# A helical minibinder against a NifX family protein

The target was a bacterial Fe-Mo cluster-binding protein of the NifX family, or possibly one domain of it.

Target sequence: MNLRVACATDDGQDLINRHFGDAEAYLIYDVDDENFEQIKEISNSTEDDHDDETEEHADPEKARSIKELLKEEGVQVLLSRQFGPNIKRVRKHFVPVVAKKFRLVDAVRMLKDNLDLVRHQWEKEEERKHIVLDGKNYHRS

Starting binder, 78 residues: GLSEYYDREQFYGSLLYDLRKEYASEEDPDVQRIMDIQFRLQELLYGDEPPDYDEIRRLFSELYRAMVELIRSILRQQ

This is the structural model for those sequences.
Amino acid sequence: MNLRVACATDDGQDLINRHFGDAEAYLIYDVDDENFEQIKEISNSTEDDHDDETEEHADPEKARSIKELLKEEGVQVLLSRQFGPNIKRVRKHFVPVVAKKFRLVDAVRMLKDNLDLVRHQWEKEEERKHIVLDGKNYHRS
Amino acid sequence: GLSEYYDREQFYGSLLYDLRKEYASEEDPDVQRIMDIQFRLQELLYGDEPPDYDEIRRLFSELYRAMVELIRSILRQQ
Repeated sequence: MNLRVACATDDGQDLINRHFGDAEAYLIYDVDDENFEQIKEISNSTEDDHDDETEEHADPEKARSIKELLKEEGVQVLLSRQFGPNIKRVRKHFVPVVAKKFRLVDAVRMLKDNLDLVRHQWEKEEERKHIVLDGKNYHRS
Repeated sequence: GLSEYYDREQFYGSLLYDLRKEYASEEDPDVQRIMDIQFRLQELLYGDEPPDYDEIRRLFSELYRAMVELIRSILRQQ
């Protein structure tokens, strides 16, 4: 079973280190046991990046708007370095995966290497917990 | 309260991202140490377990010192 993964990014290269909903863009990947492939990029203009007509609409609704866009794209998994305090609300609709990686493709590869764990959480629905992928080692501790 | 800790955690995350992007690398041991501390803070702040405030404060103190050391190292290389 492949999973569709949204990665929060500002530059298409690194995962952001802010709350997931604050990213400037989301790269969508399809991930299965053998491969991962970027299939789309969604801009988080949140409608209009301070076009004055919608200015006061932007902040309080930003996370809900992105949630709906990602659900429409069939996204099942959110991949970021940070989600913030809304992670418990987010996991009702997605599997949140926290990755200890700066590079987006390294994080997606690490997710692929743990895909069975992610699939299990996706199937739990309302009892879903977030996943923390600690990709390397703590040899320096 | 917890909101103060959430804001602080986000601040350090953004700062590391900026410093790593311009002046350091992901493989830098000082960067990796800071990432480890932030990872543990996220587990404490956003996990399902009740917050251990003593450990959270201890980790923020450690994070501050680690961040200062990274910044000093970067400035010496200028």

All structures were predicted, and every change in binding came from a computer model's assessment of them, not from experiment.

The binder met the target mainly through two helices. On the first, Y6, E9 and Q10 reached target P85, Q82 and H19, while R20 and K21 paired with target D14 and D11. On the second, M35 and D36 met target K100, F39 lay against V132, and Y46 rested on G84 and P85. Several side chains from both helices surrounded target F102, and binder D48, in the loop after the second helix, paired with target R91 and K129.

## P to E at position 29

Binder P29, early in the second helix, rested against target R140. Swapping it for glutamate left predicted binding essentially unchanged, and the starting design was kept. E29 formed no lasting contact with the target, despite its complementary charge, so the contact with R140 probably contributed little.

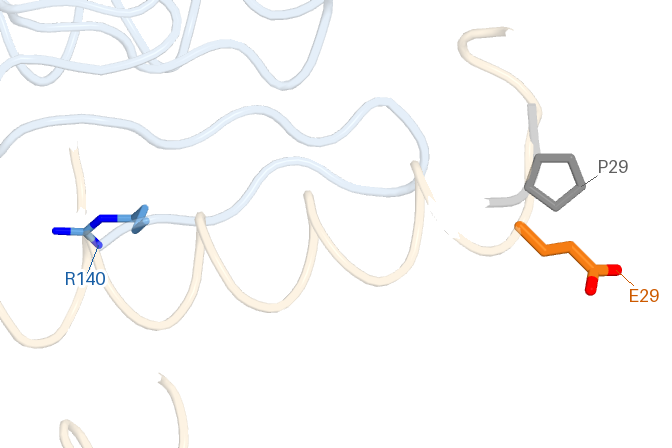
P to E at position 29 beside target R140, with the old side chain in gray, the new one in orange and target residues in blue. Throughout, dashed lines are the polar contacts of just the one model drawn; some don't hold up in repeat predictions, and the text doesn't count them.

## R to H at position 20 and Q to E at position 42

Binder R20 formed a salt bridge with target D14 and leaned on F102, while Q42 hydrogen-bonded to the backbone of target R81. The two swaps were predicted to be tolerated, without gain, and neither was adopted. H20 kept the F102 contact but lost the salt bridge, and E42 bonded to the target's F83 backbone instead. Either both changes mattered little or their effects cancelled.

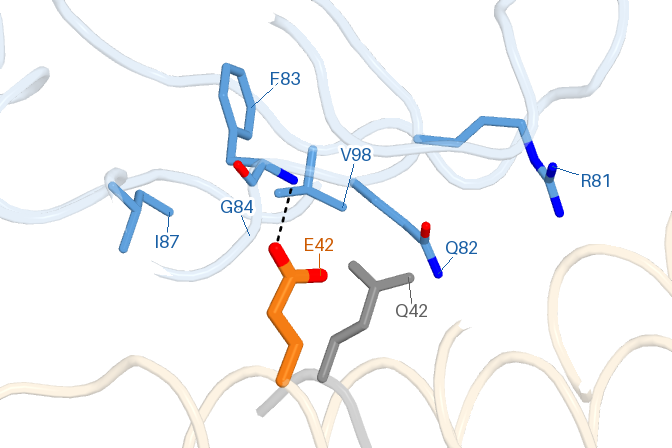
Q to E at position 42, with target R81, Q82, F83 and G84.

## G to K at position 47

Binder G47, in the loop after the second helix, only grazed target K88. Lysine here was predicted to strengthen binding, and this variant became the best design so far. K47 made a hydrogen bond to K88 through its backbone. The benefit may therefore have come from loop shape more than charge, since replacing a flexible glycine narrows the conformations a backbone can adopt.

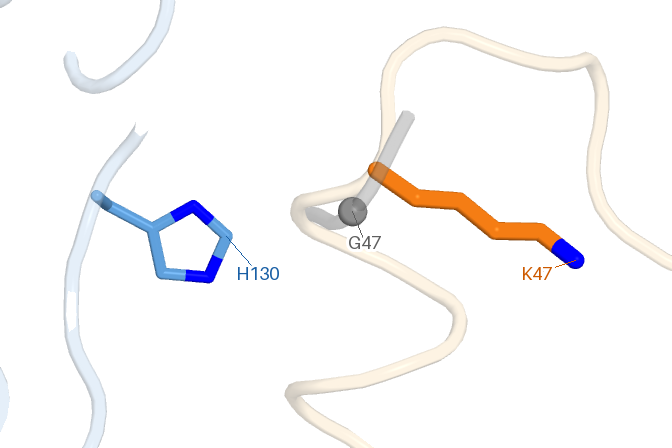
G to K at position 47, with target H130.

## E to I at position 9 and F to L at position 39

In the first helix, E9 touched target Q82 and bonded to it through the backbone. In the second, F39 lay against target K100 and V132. Together, the swaps were predicted to strengthen binding greatly, and both were carried forward.

I9 hardly reached Q82, while L39 kept the same partners as the phenylalanine. Elsewhere, binder Y6 and Q32 gained hydrogen bonds to target H19 and K100. A smaller residue at 39 may have let the helices settle more favorably, but neither swap was tested alone.

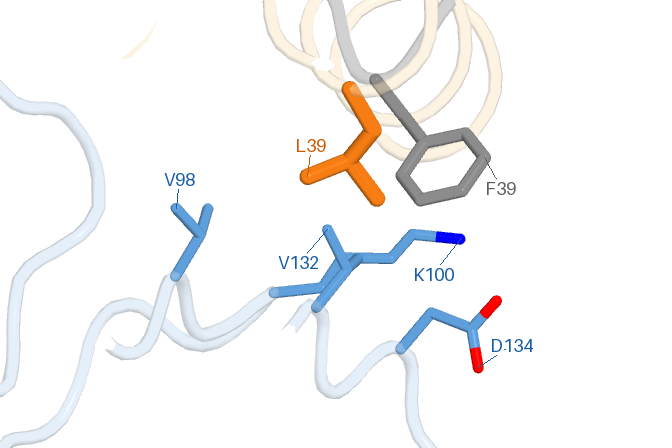
F to L at position 39, with target V98, K100, V132 and D134.

## Y to E at position 6 and Q to Y at position 10

Binder Y6 covered target G84 and P85, and its backbone bonded to H19. Q10, a turn along the helix, touched target R18 and Q82 and hydrogen-bonded to H19. The model predicted much weaker binding for this pair, which was set aside.

E6 retained only P85, and Y10 lay against target N17 and R18. Both positions had lost their hold on H19. That loss, or the removal of the ring over G84 and P85, could explain the decline.

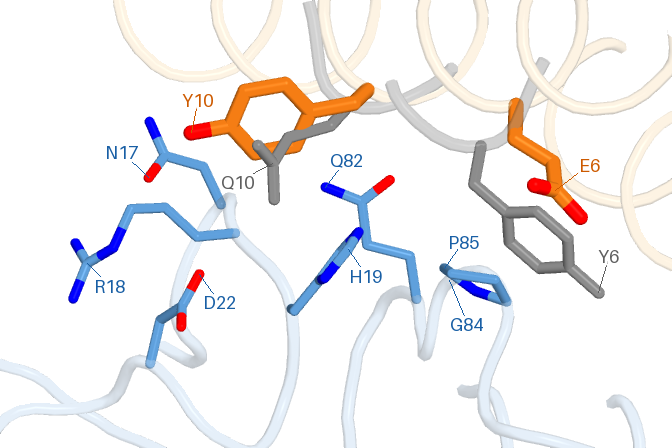
Q to Y at position 10 and Y to E at position 6, with target N17, R18, H19, G84 and P85.

## Q to L at position 32 and Y to D at position 46

Both positions lie on the second helix. Q32 hydrogen-bonded to target K100. Y46 now sat among target F83, I87, V98 and H130, bonding to the F83 backbone and, through its own backbone, to R91. The combination was predicted to be severely damaging and was dropped.

L32 scarcely met K100. D46 touched I87 and hydrogen-bonded to H130 but no longer reached F83 or V98. A short, charged side chain is probably a poor match for this largely nonpolar pocket, though either swap could have contributed.

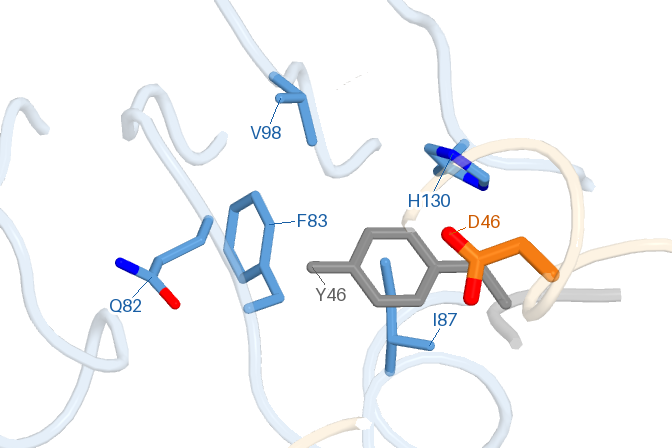
Y to D at position 46, with target F83, I87, V98 and H130.

## D to R at position 48

The binder's loop residue D48 formed a salt bridge with target R91. Reversing its charge was predicted to weaken binding, so aspartate stayed. R48 found hydrogen bonds to the backbone of target E126 and R128, but it also put a positive charge near R91. The new bonds apparently could not make up for turning an attraction into a repulsion.

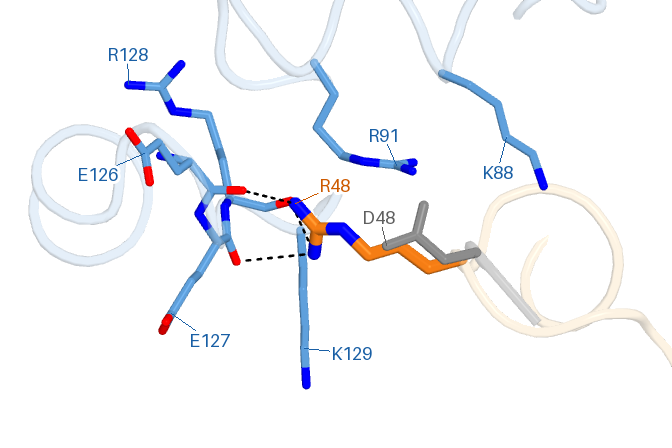
D to R at position 48, with target R91, E126 and R128.

## Y to L at position 46

This variant changed only Y46, the binder residue lodged among target F83, I87, V98 and H130. Predicted binding fell sharply, and the tyrosine was retained. L46 still touched I87 and H130 but lost V98, the contact with F83 and the hydrogen bonds. Nonpolar character alone was evidently insufficient: the pocket seems to favor tyrosine's reach, ring and hydroxyl group.

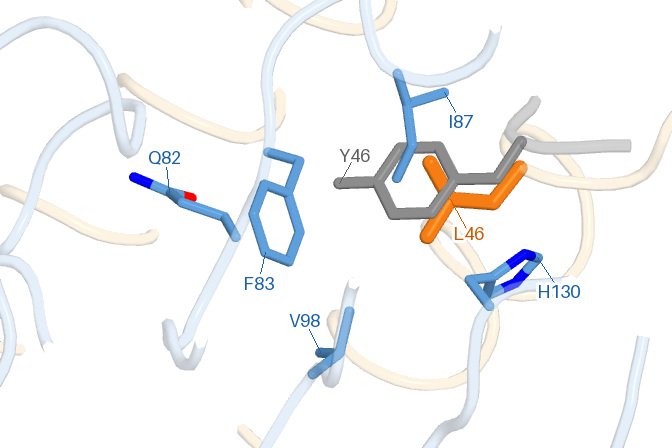
Y to L at position 46, with target F83, I87, V98 and H130.

## R to Y at position 20 and R to Q at position 40

Binder R20 spanned target D14 and F102, whereas R40, on the second helix, had no persistent partner on the target. These swaps were predicted to be advantageous, giving a new best design so far.

Y20 lay against both D14 and F102 and hydrogen-bonded to D14, a plausible use of an aromatic ring with a polar tip. Binder G13 and S14 made backbone bonds to target N17, and K21 paired with D11. Q40 remained out of contact, but an indirect benefit from removing its charge cannot be excluded.

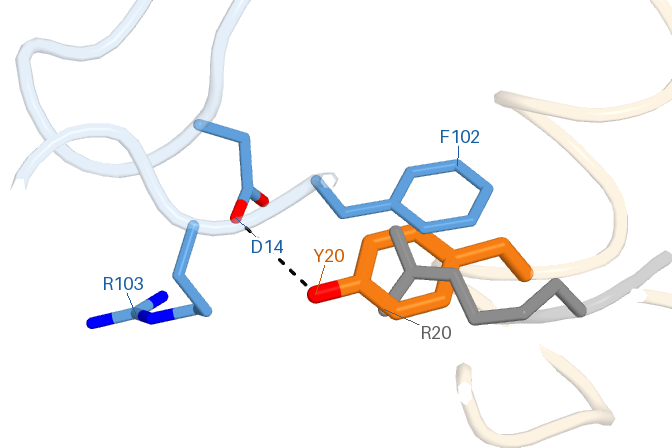
R to Y at position 20, with target D14, F102 and R103.

## Q to Y at position 32

Binder Q32 accepted a hydrogen bond from target K100. Tyrosine in its place was predicted to weaken binding markedly and was not kept. Y32 lay against target K100 and K136 without that bond. Farther off, binder G13 and S14 lost the bonds their backbones made to target N17, and Y20 lost its bond to D14. The bulky ring may have shifted the binder as well as removing a useful polar contact.

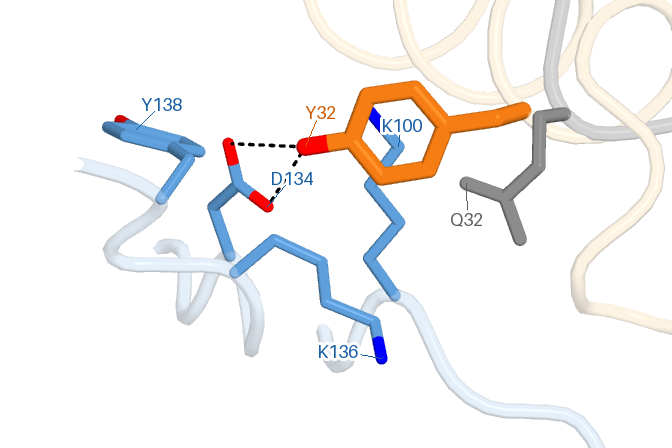
Q to Y at position 32, with target K100, D134, K136 and Y138.

## Y to E at position 6 and Q to Y at position 10, with Y20 and Q40 present

The earlier pair was applied to the updated design, where Y6 still met target H19, G84 and P85, and Q10 met R18 and H19. Again it was predicted to be strongly damaging, and it was discarded. E6 touched only P85 and Y10 only R18, while binder Y20 came away from target D14. The repeat suggests that this end of the first helix mattered, without showing which swap cost more.

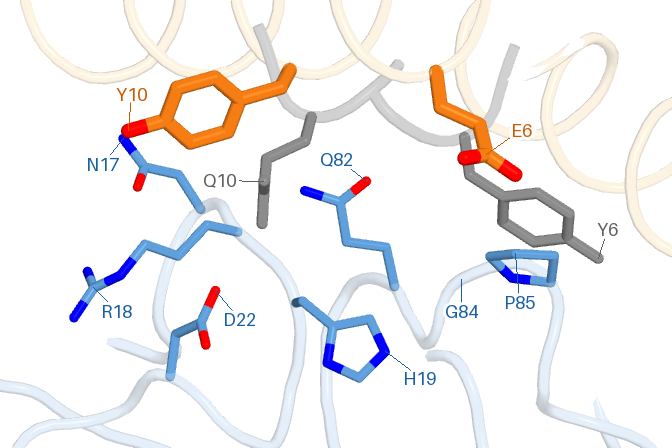
Q to Y at position 10 and Y to E at position 6, with target R18, H19, G84 and P85.

## Q to H at position 10 and Y to L at position 20

Binder Q10 lay against target R18 and H19 and bonded to the H19 backbone. Y20 touched target F102 and hydrogen-bonded to D14. The variant made no appreciable difference to predicted binding, and the best design so far stood.

H10 reproduced the glutamine's contacts, while L20 kept only F102. Unless the swaps offset each other, the bond from position 20 to D14 was dispensable.

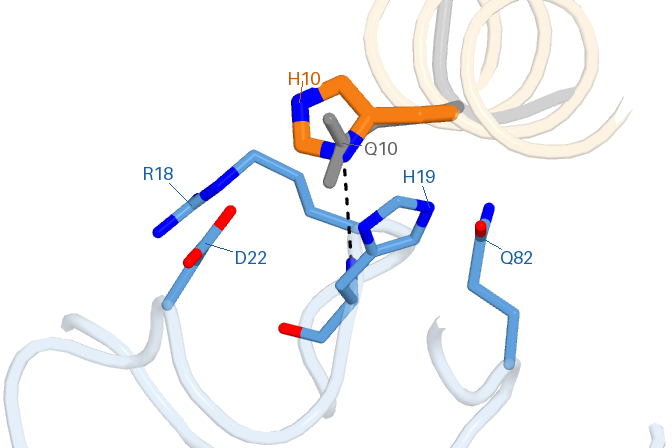
Q to H at position 10, with target R18, H19, D22 and Q82.

## M to P at position 35 and L to A at position 45

In the second helix, M35 rested against target K100 and F102, and L45 just brushed K88. This variant was predicted to weaken binding drastically and was rejected. The model could not place it reliably on the target, so no new contacts could be described. Proline cannot donate a helical backbone hydrogen bond and may have disrupted the helix, although shortening L45 could also have hurt.

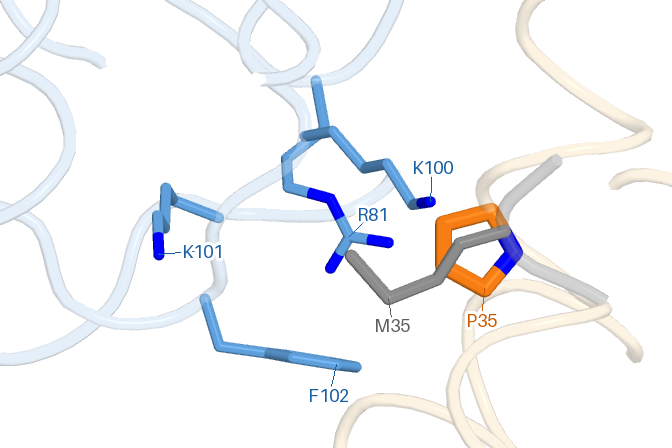
M to P at position 35, laid onto the earlier design's pose, with target R81, K100, K101 and F102.

## M to E at position 35 and D to E at position 48

Here M35, lying against target K100 and F102, and D48, paired with target R91, both became glutamate. Weaker binding was predicted, and neither swap was carried forward.

Locally, the contacts did not explain this: E35 kept its neighbors and added a salt bridge to target R81, and E48 still paired with R91. Elsewhere, binder Y20 and E26 lost their links to target D14 and K101. Partly burying a charge in place of methionine may also have been costly.

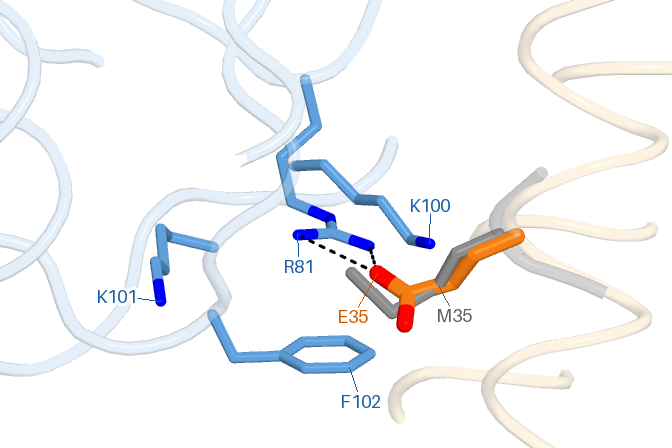
M to E at position 35, with target R81, K100, K101 and F102.

## Y to R at position 20 and Y to V at position 46

Binder Y20 met target D14 and F102, while Y46 touched F83, I87 and H130 and bonded to the F83 backbone. Replacing both was predicted to be highly damaging, so both tyrosines remained.

R20 restored the original salt bridge to D14. V46 reached I87 and H130 but not F83, as with aspartate and leucine before it. That pattern makes position 46 the likelier main cause, though the reversion at 20 may have added to it.

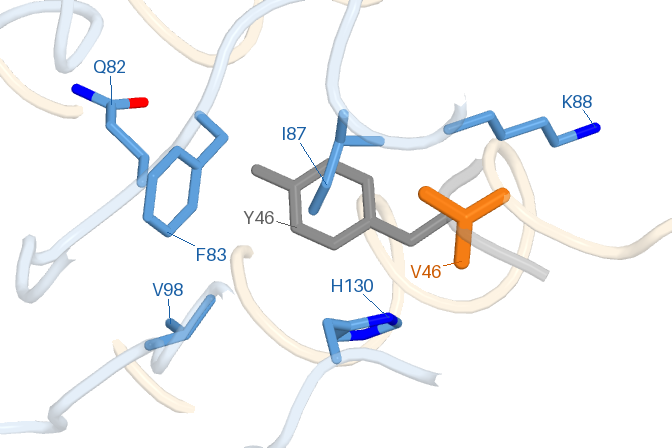
Y to V at position 46, with target F83, I87, V98 and H130.

## Q to E at position 42

Binder Q42 touched target Q82 and hydrogen-bonded to the R81 backbone. Made alone, the swap was predicted to weaken binding and was not adopted. E42 formed a salt bridge with target K100, giving up both earlier contacts.

Glutamate lacks the amide hydrogens that glutamine can offer a backbone carbonyl. When tolerated earlier, in a different design and alongside H20, E42 had found a substitute bond to the target's F83 backbone. Staying attached to this loop may matter more than gaining a charge pair.

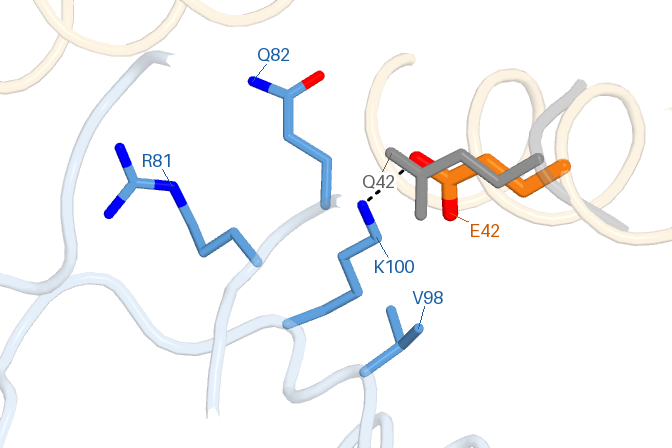
Q to E at position 42, with target R81, Q82, V98 and K100.

## Q to N at position 10

Binder Q10, against target R18 and H19, was replaced by its shorter relative. Asparagine was predicted to be tolerated but offered no advantage, and glutamine was kept. N10 preserved both contacts and the bond to the H19 backbone, suggesting that this bond mattered more than exact side-chain length.

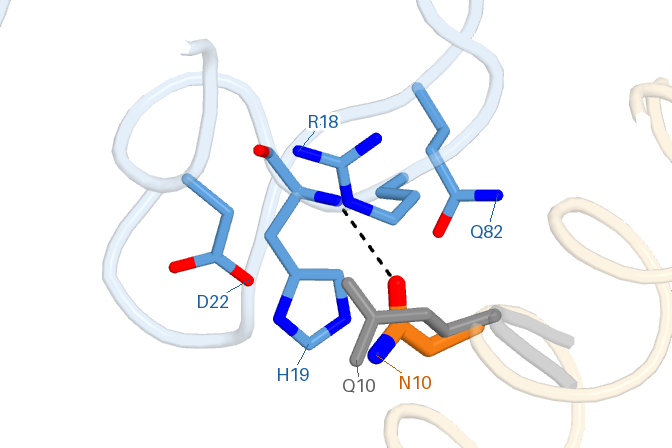
Q to N at position 10, with target R18, H19, D22 and Q82.

## The final design and what the target favors

The best design overall carried E to I at position 9, R to Y at position 20, F to L at position 39, R to Q at position 40 and G to K at position 47. It was predicted to bind far more strongly than the starting design, with a confidently modelled interface.

Final sequence: GLSEYYDRIQFYGSLLYDLYKEYASEEDPDVQRIMDIQLQLQELLYKDEPPDYDEIRRLFSELYRAMVELIRSILRQQ

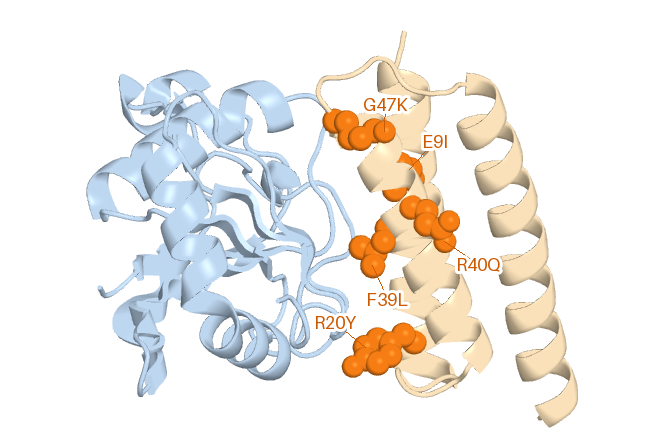
The whole final complex, with the target in pale blue, the binder in pale orange and side chains that differ from the start as orange spheres.

The predictions most clearly favor tyrosine at binder position 46, lying among target F83, I87 and H130 and bonding to the F83 backbone. Beside it, they favor lysine over glycine at 47 and an acidic residue at 48 facing target R91. Along the second helix, they favor glutamine at 32 for target K100 and at 42 for the R81 backbone. M35 and L39 supplied nonpolar contact with target K100, F102 and V132, although these positions were changed only in paired swaps.

On the first helix, the predictions support keeping Y6 over target G84 and P85, with a polar residue at 10 that can bond to the H19 backbone: glutamine, asparagine or histidine. Position 20 appeared more permissive, with every residue tried there touching target F102.

The modelled results argue against smaller side chains at 46, a bulky ring at 32, a positive charge at 48 and, less certainly, proline or glutamate at 35. They also caution against chasing salt bridges: new ones at 35 and 42 appeared in variants predicted to bind more weakly.